# Nanobody mutations against a stress-response A/B barrel protein

The starting design was a nanobody (VHH) of 113 residues, set against a helix, a strand and the connecting loop of a stress-response A/B barrel domain-containing protein from Alphaproteobacteria. All structures and binding effects described here were computed, and none was measured.

Target sequence: MHRHTVLFNLKEDANETQVIERLRELAALPTVVAMVLEENIVPISDNSPYKWCLIGDFNDTDAREAYEKHETHVDIIRTTFLPNISGFIMSDINF

Starting nanobody: DVQLQASGGGSVQAGGSLRLSCVASQNVSRLQFMGWYRQVPGSQRERVALITGSITYYAGSVEGRFTISRDNAKNSIYLQMNNLKPEDSAVYYCRAHLGSDYWGQGTQVTVSS

Folding the sequences together gives this model.
Amino acid sequence: MHRHTVLFNLKEDANETQVIERLRELAALPTVVAMVLEENIVPISDNSPYKWCLIGDFNDTDAREAYEKHETHVDIIRTTFLPNISGFIMSDINF
Amino acid sequence: DVQLQASGGGSVQAGGSLRLSCVASQNVSRLQFMGWYRQVPGSQRERVALITGSITYYAGSVEGRFTISRDNAKNSIYLQMNNLKPEDSAVYYCRAHLGSDYWGQGTQVTVSS
């Protein structure tokens, strides 16, 4: 099992509802076993600076790579994610 | 901490080209979110070009003229600026985001008509 985690913030002037709705479409892509996209419940601080959390689970790393290369994923990152975020970090683990 | 050193600015005639460089103190392959911003006096910094992995974004005013790229072996990102216009004149800053924001010192680009 491969777990892909992205913690991110949006720009102040981003349309948050529209951006999040577009990102939820990622859950329907081939090879996605499960996906969660939810607001962080911890108050924003230096120790927890990101408002949004996206977690995707895949059968293996090859499945996660296929997801990343999918034309819909590339389009969403180019047209929705990159224009609207202020920053992000990510992790990938096998378990 | 990430330290960023920007260079490659200068003066050029309209229609000319410049290539900006930004060298990072850390391996740029680990800096997932990087980009170039620009600022004219009295305005806020604007996004010019962003990169994550191989996926890029360009501001509409520069799309088709500017190209962002990354060279992991040299710990660098670049901004190739072609067909420069006077409105491209600004201080250009490179940025990396890894938990926090890290900014280069800036490099002046001046385009004369």

Numbering is sequential along each chain and follows no antibody scheme. In CDR1, Gln32 lay on target Phe88 and Met90, while Phe33 covered target Leu82, Ile85, Gly87 and Phe88. In CDR2, Thr52 met target Leu82 and Phe88, Ile55 rested on the helix at Val74, Ile77 and Arg78, and Tyr57 lay over Leu82 and Pro83.

From CDR3, Arg95 hydrogen-bonded to the backbone of target Ser86, and His97 bonded to target Tyr50 while leaning on Gly87 and Phe88. Framework Arg47 bonded to the backbone of target Ile85 and lay against the like-charged Lys11.

Each design was made from and compared with the best one so far, called the reference. Mutations always refer to the nanobody.

## The Leu82 patch and the adjoining helix

The binding call for F33W+G99L was a large predicted loss. Phe33 had sat between target Leu82 and Phe88, and Gly99 had only grazed target Tyr50 and Ile89. Both mutations added bulk, which may have crowded the interface, but the design had no reliable pose in which to check this.

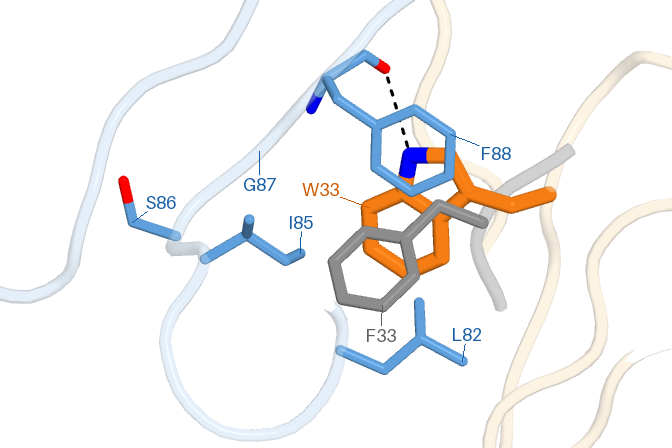
F33W near target Leu82, Ile85 and Phe88, with the old side chain in gray, the new one in orange and target residues in blue. In every panel, a dashed line is a polar contact in that particular model; the text counts only contacts that most of the models share.

The model suggested that Y57K+L98I left affinity far lower than before. Lysine put a flexible, charged chain where a ring had covered target Leu82 and Pro83, close to the positive Arg78. Leu98 had just brushed target Ile89. No dependable pose emerged, so the cost of each mutation remained unknown.

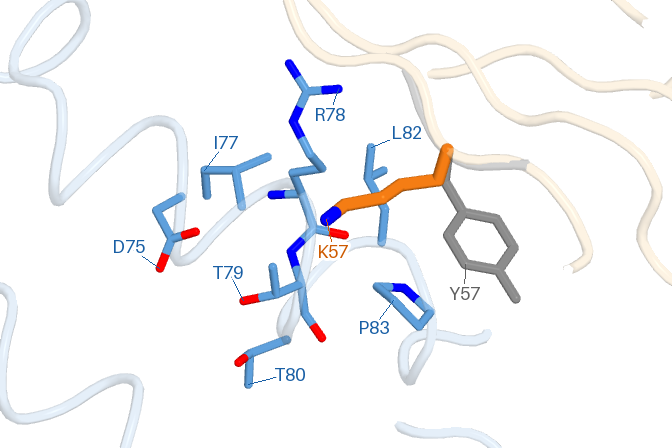
Y57K laid onto the reference pose, near target Arg78, Leu82 and Pro83.

Swapping in L50V+I55F was predicted to make a weaker binder. Val50 sat against target Leu82, which Leu50 had hardly reached. Phe55 kept target Val74 and Ile77 but traded Arg78 for His73. Elsewhere, Gln32 left target Phe88 and Arg47 moved away from Lys11. The larger ring may have unsettled the fit along the helix.

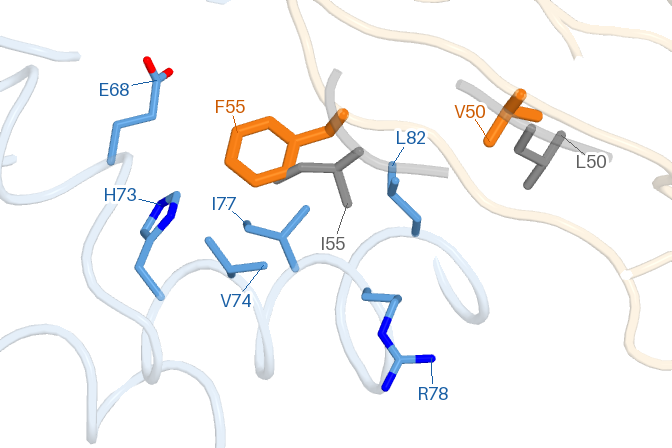
I55F and L50V with target His73, Val74, Ile77, Arg78 and Leu82.

For I55K+G99A, the computed call was a large loss, and no binding mode was placed with confidence. Lysine brought a charge to the nonpolar target Val74 and Ile77, beside the like-charged Arg78, which was plausibly a poor match. Alanine also reduced the backbone freedom of CDR3 near target Ile89.

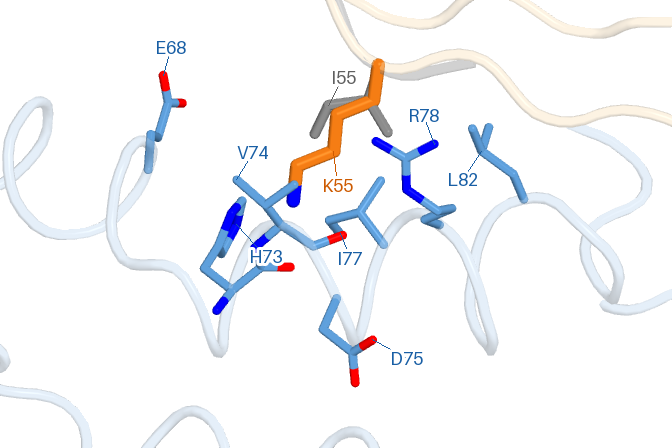
I55K overlaid on the reference pose, beside target Val74, Ile77 and Arg78.

With Y57E+L98I, modelled affinity fell far below the reference, and the pose was uncertain. Glutamate might have complemented target Arg78, but it gave up the ring over Leu82 and Pro83. Neither charge had helped at position 57, although both designs shared L98I near target Ile89, which could also have been responsible.

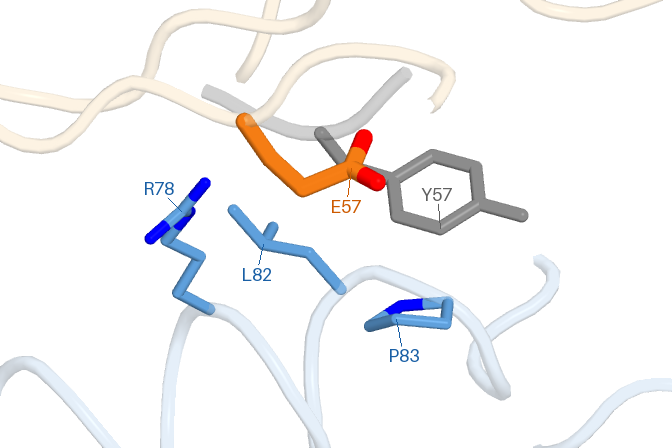
Y57E with target Arg78, Leu82 and Pro83.

Introducing F33S+T52I was expected to give a much weaker binder. Serine removed most of the nonpolar surface that Phe33 had offered target Leu82 and Phe88. Isoleucine added some at position 52, facing the same residues, but evidently did not rescue the design, which had no convincing pose.

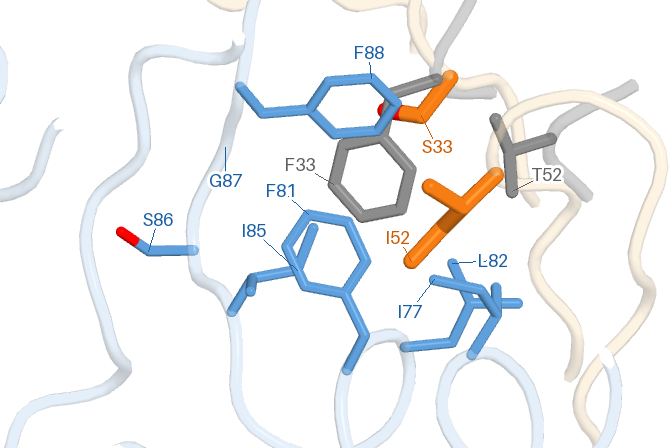
F33S and T52I superposed on the reference pose, near target Leu82, Ile85 and Phe88.

The prediction for T52R+L98P was a large loss, with no trustworthy placement. Arginine put a long, charged side chain where threonine had met the hydrophobic target Leu82 and Phe88. Proline constrained CDR3 near target Ile89 and removed a backbone hydrogen-bond donor. Either could have disrupted the fit.

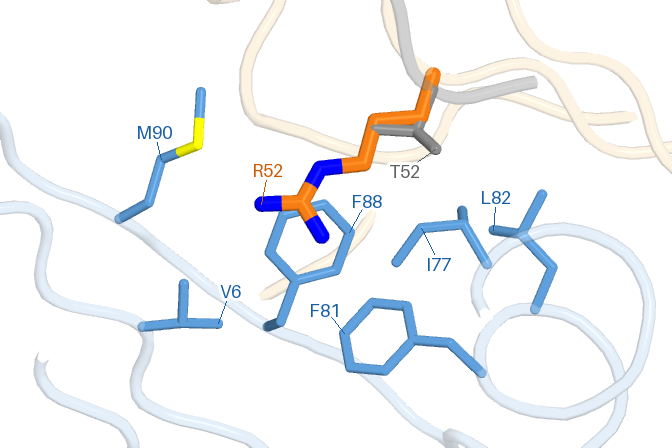
T52R laid onto the reference pose, among target Ile77, Phe81, Leu82 and Phe88.

The model put affinity for F33Y+Y57D far below the reference and did not settle on a pose. Tyrosine added a hydroxyl to the ring facing target Leu82 and Phe88, where it may have lacked a partner. Aspartate replaced the cover over target Leu82 and Pro83 with a short, charged group.

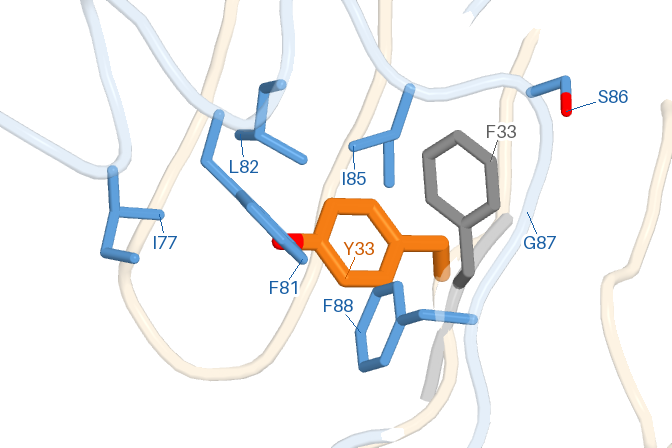
F33Y overlaid on the reference pose, near target Leu82, Ile85 and Phe88.

Swapping in F33T+L50I made a much weaker binder in the prediction. Threonine was smaller and more polar than the ring that had spanned target Leu82 to Phe88, and isoleucine changed the branching of a residue that only skimmed Leu82. Lost hydrophobic cover was a possible cause, though no firm pose supported it.

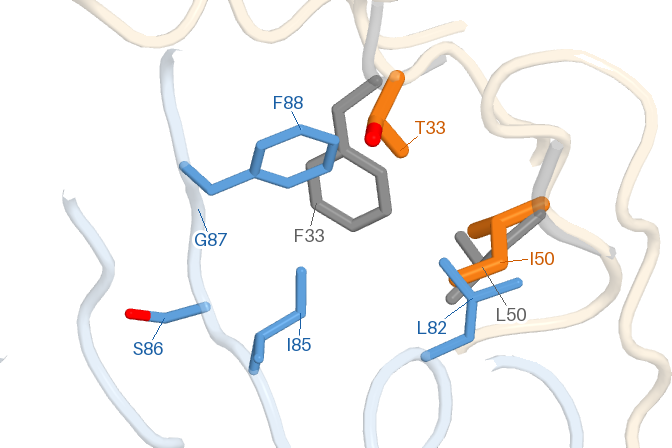
F33T and L50I on the reference pose, beside target Leu82, Ile85 and Phe88.

The call for F33Q+L50R was likewise a large predicted loss, without a credible pose. The mutations placed an amide and a positive charge where nonpolar side chains had faced target Leu82. Burying such groups means stripping away their water, a cost this patch probably could not repay.

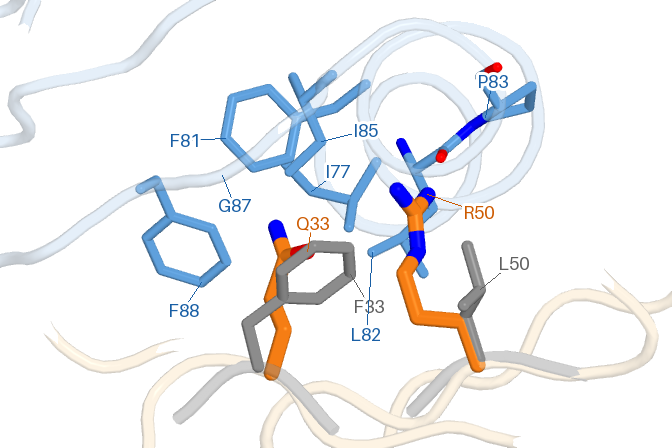
F33Q and L50R superposed on the reference pose, near target Leu82, Ile85 and Phe88.

## The strand from Ser86 to Met90 and its neighbors

The model suggested that Q32W+T52L lowered affinity, and the pose shifted. Trp32 kept target Met90 but left Phe88, instead touching and hydrogen-bonding to Glu68. Leu52 retained only target Leu82. Phe33 lost target Leu82, Ile85 and Gly87, and both it and His97 reached Met90, while Arg95 gained a bond to the Phe88 backbone. The new contacts apparently did not make up for leaving the original seat.

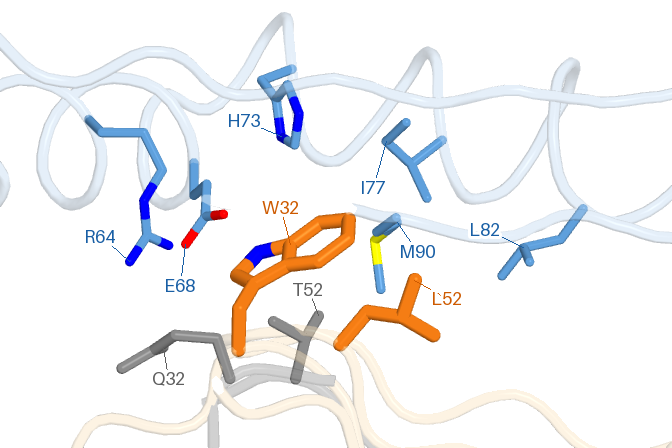
Q32W and T52L near target Glu68, Leu82 and Met90, with the old binder laid onto the new pose.

Introducing F33Y+H97W was predicted to weaken binding greatly, and it left the pose unresolved. His97 had bonded to target Tyr50 while fitting against Gly87 and Phe88. Tryptophan may have been too large for that space, and the added hydroxyl at position 33 faced the same strand.

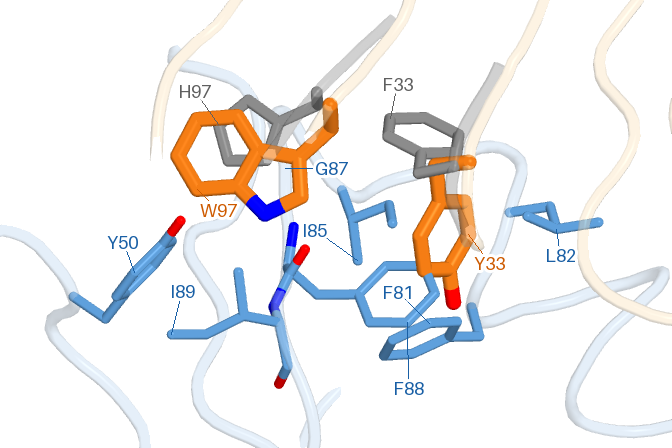
F33Y and H97W laid onto the reference pose, with target Tyr50, Leu82, Gly87 and Phe88.

The computed call for R95D+H97N was a large loss. Aspartate could not replace arginine as a hydrogen-bond donor to the backbone of target Ser86. Asparagine remained polar but lacked the ring that had rested on target Gly87 and Phe88. CDR3 may have lost its hold, and no reliable pose was found.

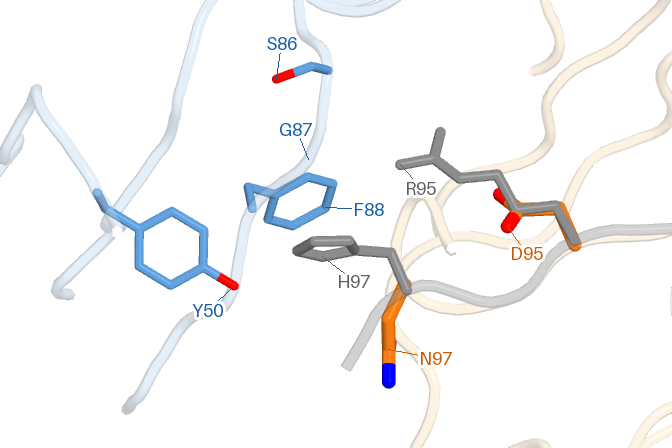
H97N and R95D overlaid on the reference pose, near target Tyr50, Ser86, Gly87 and Phe88.

## CDR2 and the residues beside it

Modelled affinity for I55V+Y57Q was lower than before. The shorter Val55 kept target Ile77 and Arg78 but no longer reached Val74. Gln57 still lay on target Leu82 and Pro83, so that contact did not strictly require a ring. Arg47 lost its contact with target Lys11 and its bond to the Ile85 backbone. Together, these changes suggested a looser fit.

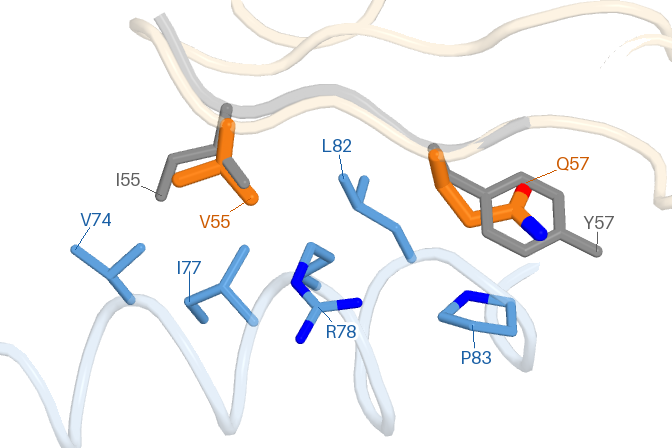
I55V and Y57Q with target Val74, Ile77, Arg78, Leu82 and Pro83.

Swapping in T56L+G99P was expected to leave a far weaker binder, and the pose was unreliable. Thr56 had been only marginally in touch with target Arg78 and Leu82, as had Gly99 with Tyr50 and Ile89. Those contacts explained little, though proline may have forced CDR3 into an unsuitable shape.

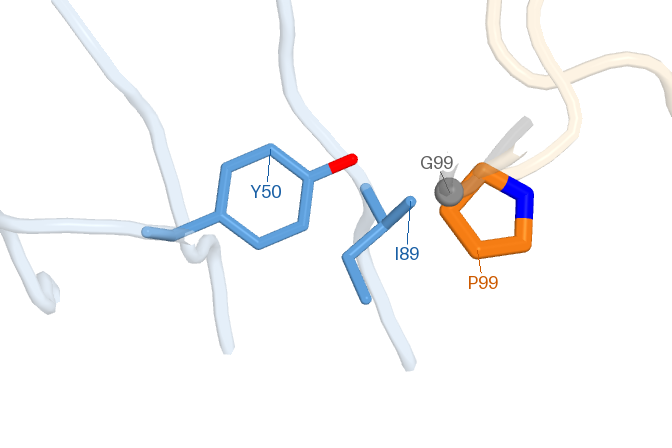
G99P near target Tyr50 and Ile89.

The binding call for F33L+T56R was a predicted gain, and this design became the reference. Leu33 kept target Phe88 but gave up Leu82, Ile85 and Gly87. Arg56, like threonine, only grazed target Arg78 and Leu82, and Arg47 no longer pressed on Lys11. The contacts did not readily explain the gain. Leucine may have suited the site by being compact yet fully nonpolar, unlike the earlier replacements, but its effect was not separated from that of T56R.

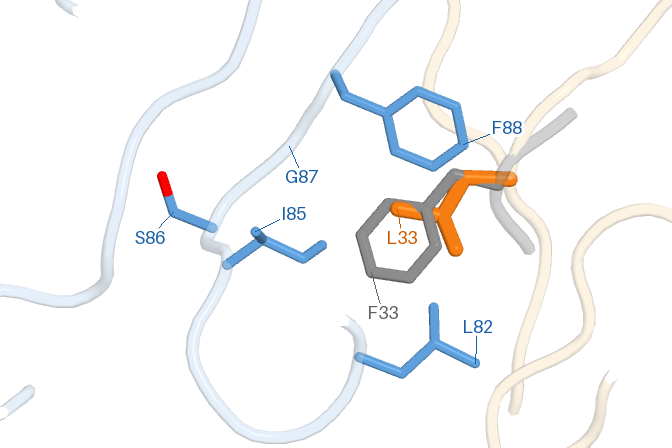
F33L with target Leu82, Ile85, Gly87 and Phe88.

The model suggested that adding Y57D+H97W left affinity far below the new reference, with no secure pose. The design lost both the tyrosine over target Leu82 and Pro83 and the histidine bonded to Tyr50. Each mutation had already appeared in a large predicted loss, but neither was tested alone.

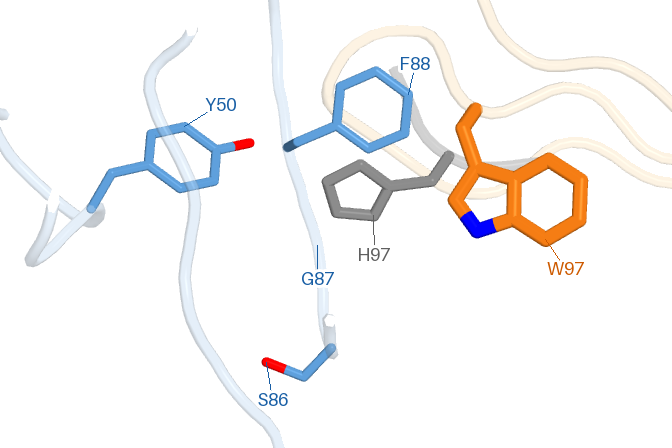
H97W beside target Tyr50, Gly87 and Phe88.

Swapping in R30N+T52L was predicted to give a stronger binder, and this became the reference, keeping F33L+T56R. Neither residue at position 30 made a steady target contact. Leu52 lay on target Leu82 and gave up the Phe88 contact of threonine. Gln32 released target Phe88, Ile89 and the Met90 backbone, while Leu31 reached Met90, Arg47 met Pro83, and His97 bonded to the Phe88 backbone.

The gain may have come from this reseating along the strand. Since T52L had accompanied a predicted loss alongside Q32W and Phe33, its value possibly depended on its neighbors.

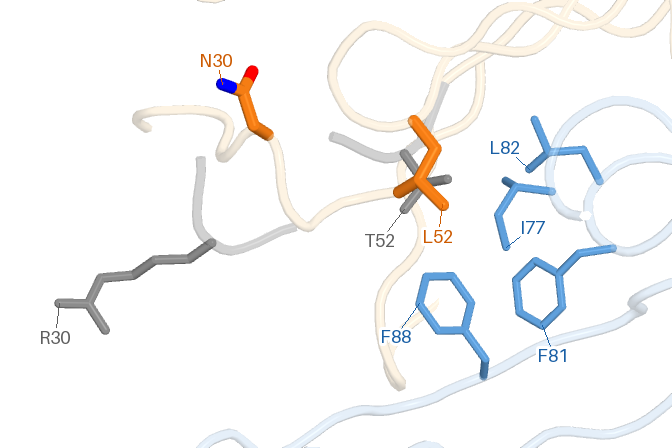
T52L and R30N, shown with target Ile77, Phe81, Leu82 and Phe88.

The call for I55F+G99L was a large predicted loss, with no confident placement. Ile55 had fitted against target Val74, Ile77 and Arg78, and Gly99 now formed a backbone-to-backbone hydrogen bond with target Phe88. Leucine may have hindered that close approach, while phenylalanine again added bulk at the helix.

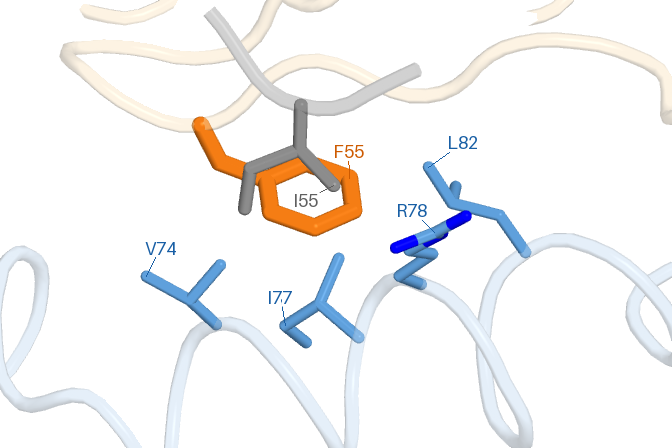
I55F against target Val74, Ile77, Arg78 and Leu82.

## The resulting complex

The best design carried R30N+F33L+T52L+T56R. It was predicted to bind far better than the starting design, although confidence in its interface was only moderate.

Its sequence: DVQLQASGGGSVQAGGSLRLSCVASQNVSNLQLMGWYRQVPGSQRERVALILGSIRYYAGSVEGRFTISRDNAKNSIYLQMNNLKPEDSAVYYCRAHLGSDYWGQGTQVTVSS

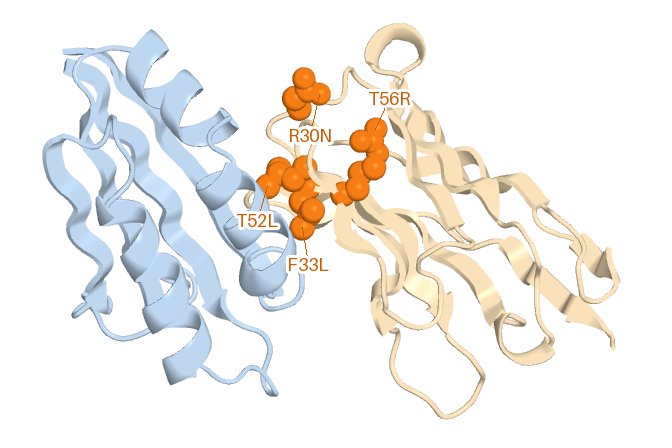
The whole complex, with the target in pale blue, the nanobody in pale orange and side chains that differ from the start as orange spheres.

## What the target asks of a binder

The predictions favored aliphatic side chains on the target's hydrophobic surface: Leu33 on Phe88, Leu50 and Leu52 on Leu82, Leu31 on Met90, and Leu98 along Phe88 to Met90. Binder Ile55 suited the helix at Val74, Ile77 and Arg78, and Tyr57 covered target Leu82 and Pro83.

The favored hydrogen bonds went to the target's backbone, from binder Arg47 to Leu82 and Ile85, from Arg95 to Ser86, and from His97 and Gly99 to Phe88. Binder Asn30 and Arg56 were carried along with little or no direct contact.

The predictions argued against polar or larger residues at binder position 33, charges at 50, 52, 55 and 57, tryptophan at 32, and any tested replacement of Ile55, Arg95, His97, Leu98 or Gly99. Because mutations always came in pairs, these preferences were inferred from combinations and were not established for any single position.